A cysteine on one of the target's strands, two residues along from a glycine with an accessible backbone, lies where both of the binder's contacting helices meet the surface. The target is a GreA/GreB family elongation factor from Pseudomonadota, and the binder is a 63-residue minibinder. All structures and binding outcomes here come from computation rather than measurement.

Target sequence: MKIDKSEILALMIEQLRADLATLEQAVAIARDTATHSDCLGSSKYETMGLEASYLAQGQGTRLLEVERSLEYFKRLTLVEPSSPVISLSSLVLLNNVEGECQLLWLAPEAGGLKIQYGELIITVITPRSPLGRALIGKAEGDGFEITIAGKDRSYEVSAVC

Starting binder sequence: SEEKEAFEYFKRIFAKVIKQNKGYPALNKLFFEANLKLFKKRFGEDSPAVKEMEKMLEEYFPQ

The binder's first helix runs along target residues Val97 to Cys101. A loop leads into the second helix, which covers the target's Leu93, Leu103 and Ser158. Each trial modifies the template, meaning the best design so far.

## Trial 1: N21H

Replacing the binder's loop residue Asn21 with histidine is predicted to destabilize the complex greatly. Asn21 hydrogen-bonds to the backbone of target Gly99. The ring may disturb that bond in this setting, but the variant cannot be placed reliably, so its contacts are unknown.

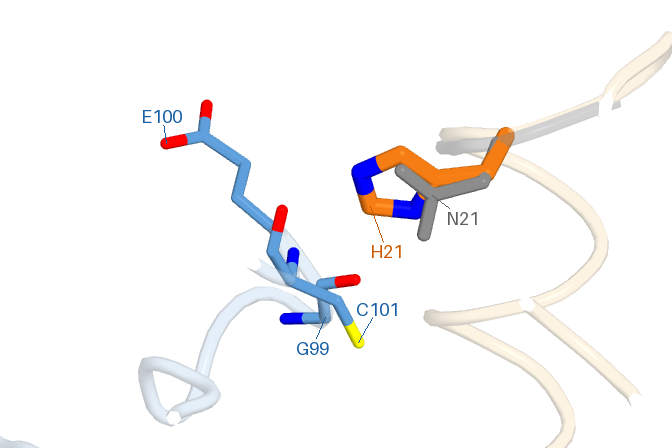
N21H overlaid on the template's pose near target Gly99, Glu100 and Cys101, with the old side chain gray, the new one orange and target residues blue. These views use one predicted model apiece and draw its polar contacts as dashes; a bond that most other predictions lack is treated as absent in the text.

## Trial 2: V17N

In the first helix, V17N brings a large predicted destabilization. Valine rests against target Gly99 and Cys101, whereas asparagine trades that packing for a hydrogen bond to the Gly99 backbone. Binder Tyr9 also loses its hold on target Glu156. The new bond apparently cannot repay these losses.

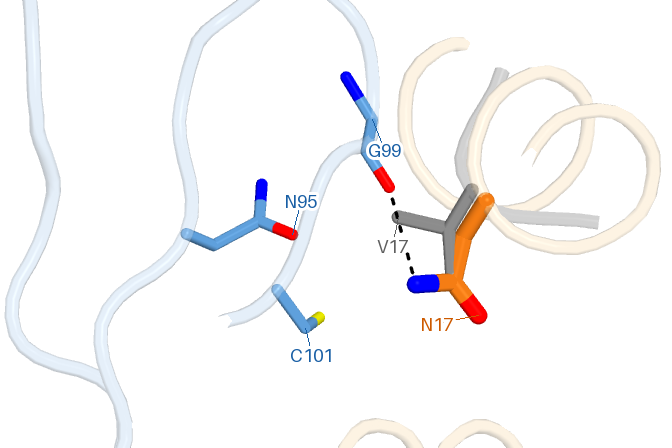
V17N beside target Asn95, Gly99 and Cys101.

## Trial 3: L30F

L30F, in the second helix, is predicted to stabilize the complex and enters the template. Phenylalanine keeps leucine's contacts with target Ile3, Leu93 and Leu103, gives up Leu120 and reaches Met1 and Ala159. The ring probably fills this hydrophobic patch better. Elsewhere, binder Leu27 picks up target Leu120, while binder Tyr24 loses its target contacts.

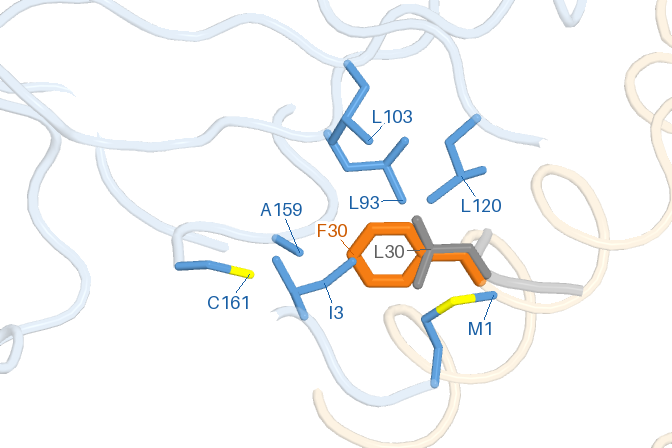
L30F among target Met1, Ile3, Leu93, Leu103, Leu120 and Ala159.

## Trial 4: N21H

With Phe30 in place, N21H is again predicted to destabilize the complex severely. No dependable arrangement emerges, so the new ring at position 30 does not appear to offset changing the loop's link to target Gly99.

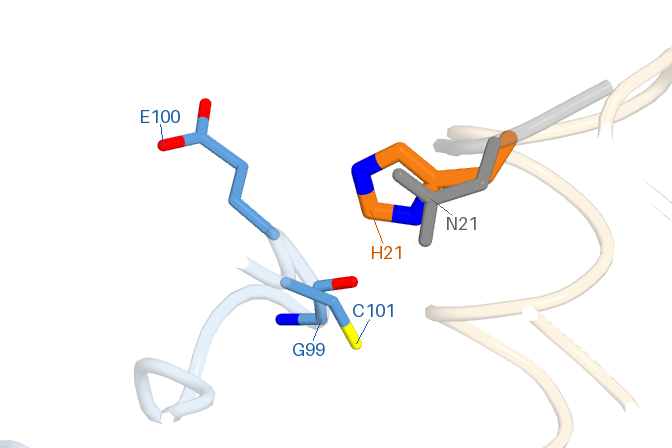
N21H overlaid on the template's pose, with target Gly99, Glu100 and Cys101.

## Trial 5: A34L

Predicted stability falls sharply with A34L in the second helix. Ala34 sits against target Ser158, where there may be room for little more than a methyl group. Crowding remains an inference, since the variant's placement is uncertain.

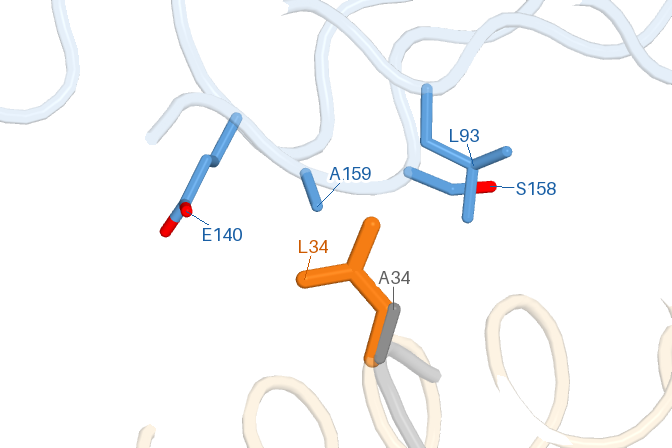
A34L overlaid on the template's pose near target Leu93, Glu140, Ser158 and Ala159.

## Trial 6: F31T and A34H

Together, the second-helix replacements F31T and A34H are predicted to destabilize the complex greatly. In the template, Phe31 covers target Asn95 and Cys101, and Ala34 meets Ser158. Threonine could leave a gap while histidine crowds its surroundings, but there is no trustworthy model of the pair, and their effects cannot be separated.

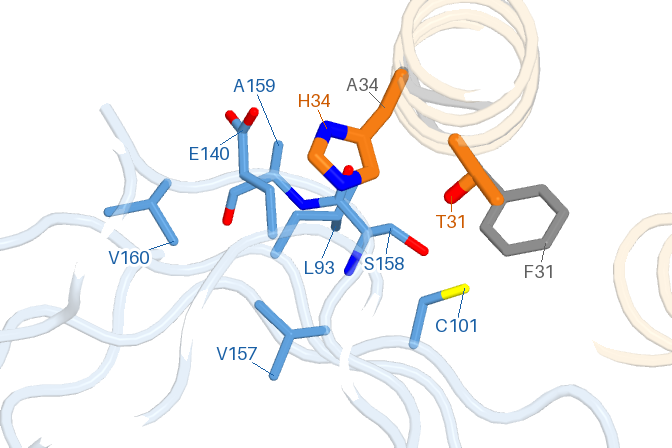
F31T and A34H overlaid on the template's pose near target Leu93, Cys101, Glu140 and Ser158.

## Trial 7: A26G and A34N

Combining A26G and A34N in the second helix also gives a large predicted destabilization, leaving the binder's position unresolved. Glycine removes the methyl group that touches target Glu119 and may loosen the helix. Asparagine adds polar bulk beside target Ser158. Either or both could be responsible.

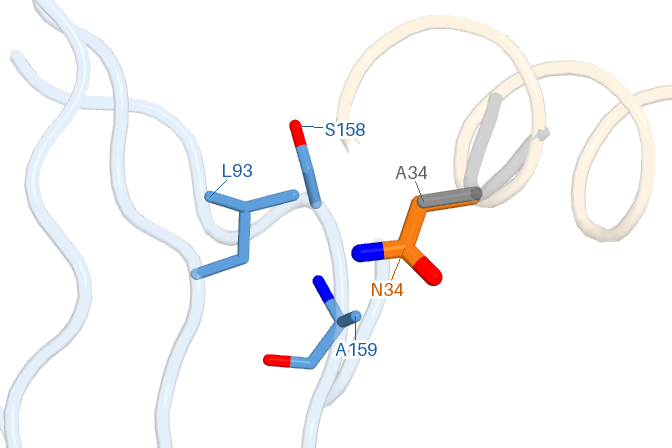
A34N overlaid on the template's pose near target Leu93, Ser158 and Ala159.

## Trial 8: K16T

The first-helix replacement K16T is predicted to be strongly destabilizing. Lysine lies against target Glu98 and hydrogen-bonds to the Val97 backbone. Threonine touches Glu98 and Gly99 but lacks the bond. Its short, branched side chain, less suited to a helix, may also contribute.

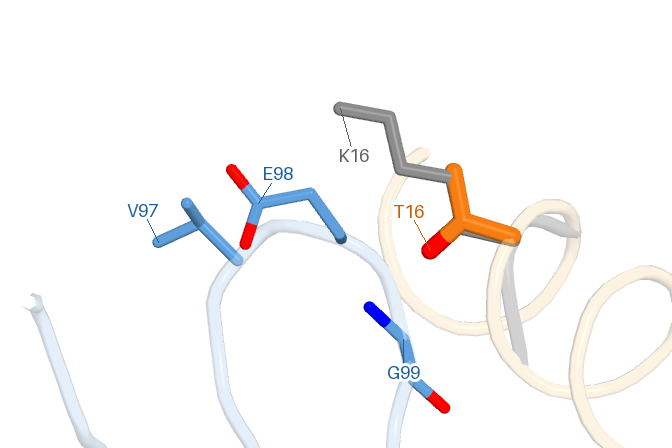
K16T beside target Val97, Glu98 and Gly99.

## Trial 9: A26H

With A26H, near the start of the second helix, the complex is predicted to be far less stable. Alanine fits against target Glu119, and a ring may be too large there, although the variant yields no reliable geometry to confirm this.

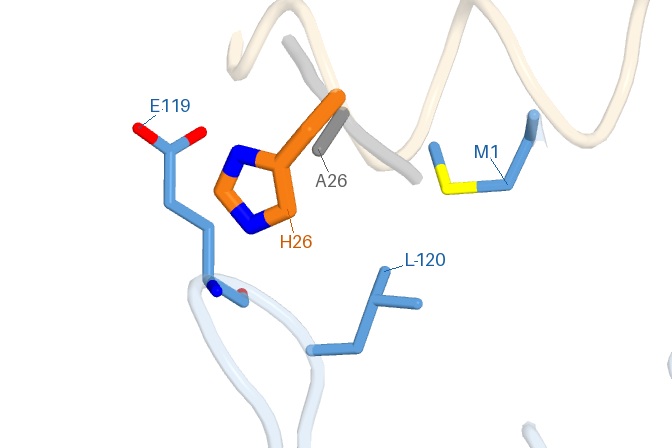
A26H overlaid on the template's pose near target Met1, Glu119 and Leu120.

## Trial 10: Q20K

Q20K, at the end of the first helix, is predicted to stabilize the complex and is carried forward with L30F. Glutamine hydrogen-bonds to the backbone of target Glu98 and touches Gly99 and Glu100. Lysine instead lies along Glu98 and Gly99 and forms a salt bridge with Glu100. Its positive charge plausibly suits this acidic stretch.

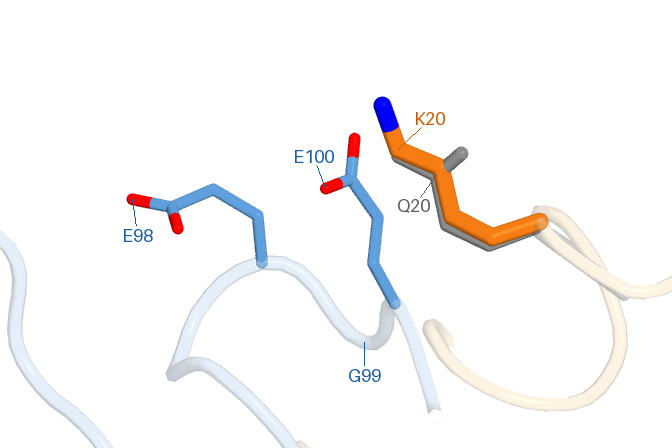
Q20K beside target Glu98, Gly99 and Glu100.

## Trial 11: V17H

A large predicted destabilization follows V17H. Histidine keeps valine's contact with target Cys101 but, like asparagine, swaps packing against Gly99 for a backbone hydrogen bond. Binder Pro25 and Ala26 gain interactions with target Glu119, while Phe30 loses target Leu103, Phe31 loses Cys101, and Asn35 loses its bond to Ser158. This suggests that the ring unseats the second helix.

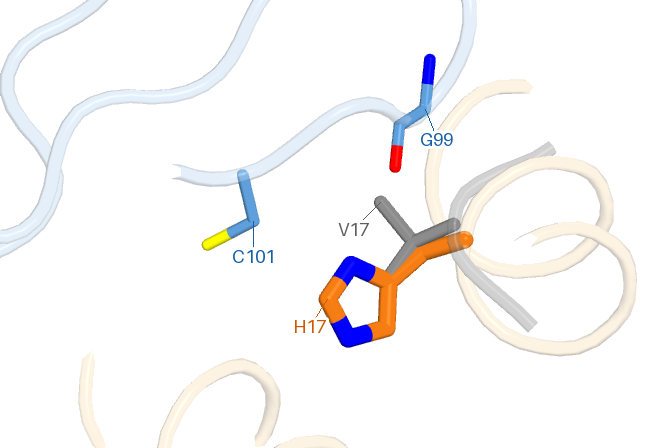
V17H beside target Gly99 and Cys101.

## Trial 12: P25Y

P25Y, at the start of the second helix, leaves predicted stability essentially unchanged, and the template keeps proline. Pro25 only grazes target Glu119, and tyrosine finds no lasting partner, consistent with a position at the interface's edge.

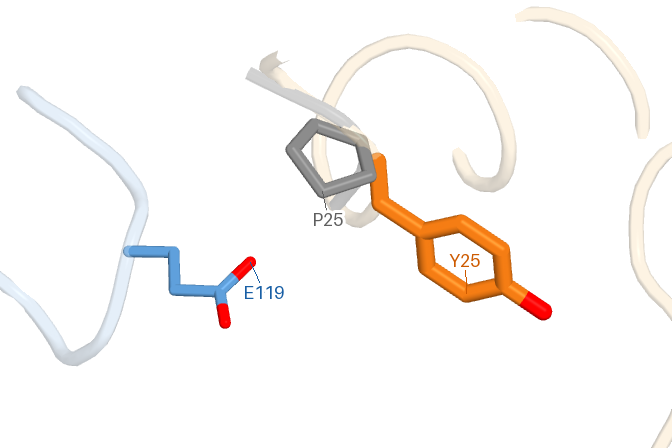
P25Y near target Glu119.

## Trial 13: N21I

Placing isoleucine in the loop through N21I is predicted to destabilize the complex heavily. Its hydrocarbon side chain cannot reproduce asparagine's hydrogen bond to target Gly99. That is a plausible cause, though the variant has no well-defined position on the target.

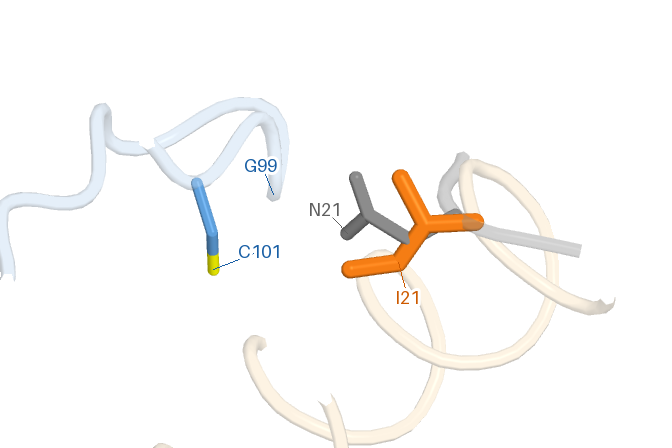
N21I overlaid on the template's pose near target Gly99 and Cys101.

## Trial 14: N21H and Y24E

The paired loop replacements N21H and Y24E are predicted to stabilize the complex, and both join the template. Where Asn21 bonds to target Gly99, His21 rests against Cys101 and hydrogen-bonds to its backbone. Binder Lys37 also gains a salt bridge with target Glu140. Neither tyrosine nor glutamate at position 24 holds a steady contact here.

Histidine alone fares badly on earlier templates, so its effect seems to depend on Glu24, Lys20 or both. The contacts do not explain how, and Y24E is untested alone, so the credit belongs to the pair.

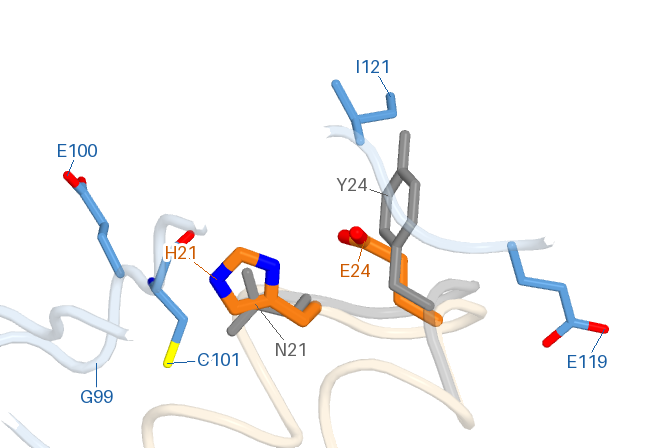
N21H and Y24E with target Gly99, Glu100, Cys101, Glu119 and Ile121.

## Trial 15: K16E

Reversing a charge with K16E makes little difference to predicted stability and is not retained. Glutamate still touches target Glu98 but loses the Val97 backbone bond. Binder Lys20 exchanges its salt bridge with target Glu100 for a bond to the Glu98 backbone. The Val97 bond thus looks dispensable in this template, and its loss alone may not explain K16T.

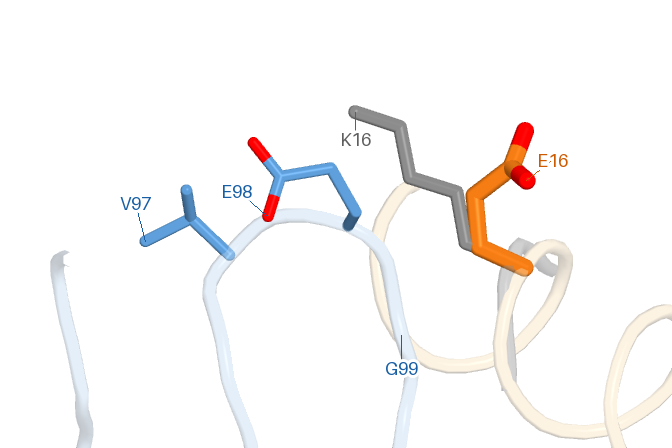
K16E beside target Val97, Glu98 and Gly99.

## Trial 16: V17R

V17R is predicted to be roughly neutral, so valine stays. Arginine preserves packing against target Gly99 and Cys101 and adds a Gly99 backbone bond. Binder Lys16 gains a salt bridge with target Glu98, while His21 loses its bond to Cys101. Arginine's flexible stem may supply packing that asparagine and histidine cannot, although those trials use earlier templates.

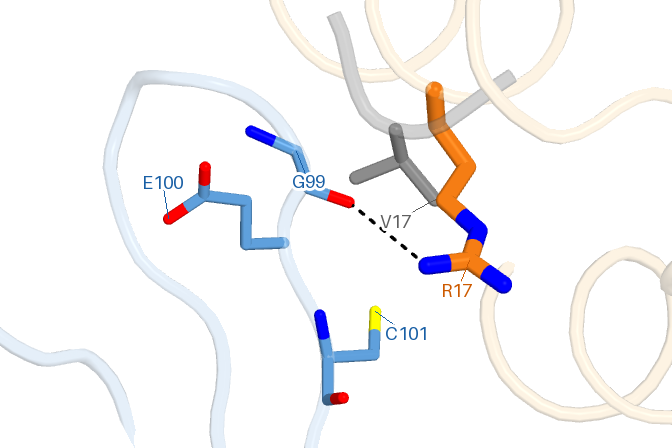
V17R beside target Gly99, Glu100 and Cys101.

## The final design and what the target favors

The best design comes from trial 14 and carries Q20K, N21H, Y24E and L30F. Its modelled interface is confident, and its complex is predicted to be far more stable than the starting one.

Final binder sequence: SEEKEAFEYFKRIFAKVIKKHKGEPALNKFFFEANLKLFKKRFGEDSPAVKEMEKMLEEYFPQ

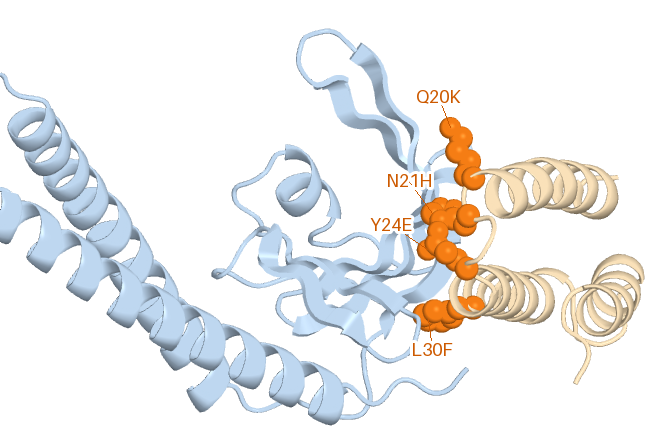
The whole final complex, with the target pale blue, the binder pale orange and side chains that differ from the start as orange spheres.

The predictions favor an aromatic side chain at binder position 30, over the target's Met1, Ile3, Leu93 and Leu103, and a positive one at 20, beside target Glu100. Position 17 does best when it packs against both Gly99 and Cys101. Position 21 appears to need a hydrogen bond to that same strand's backbone, from asparagine or, alongside Glu24 and Lys20, histidine.

Binder Tyr9, Ile13, Leu27, Phe31, Glu33, Asn35, Lys37 and Leu38 also carry the modelled interface, though none is varied alone. Position 25 tolerates tyrosine, and position 16 accepts the long side chains of lysine or glutamate. The predictions favor keeping alanine at 26 and 34, and avoiding added bulk there, threonine at 16, asparagine or histidine at 17, and isoleucine at 21.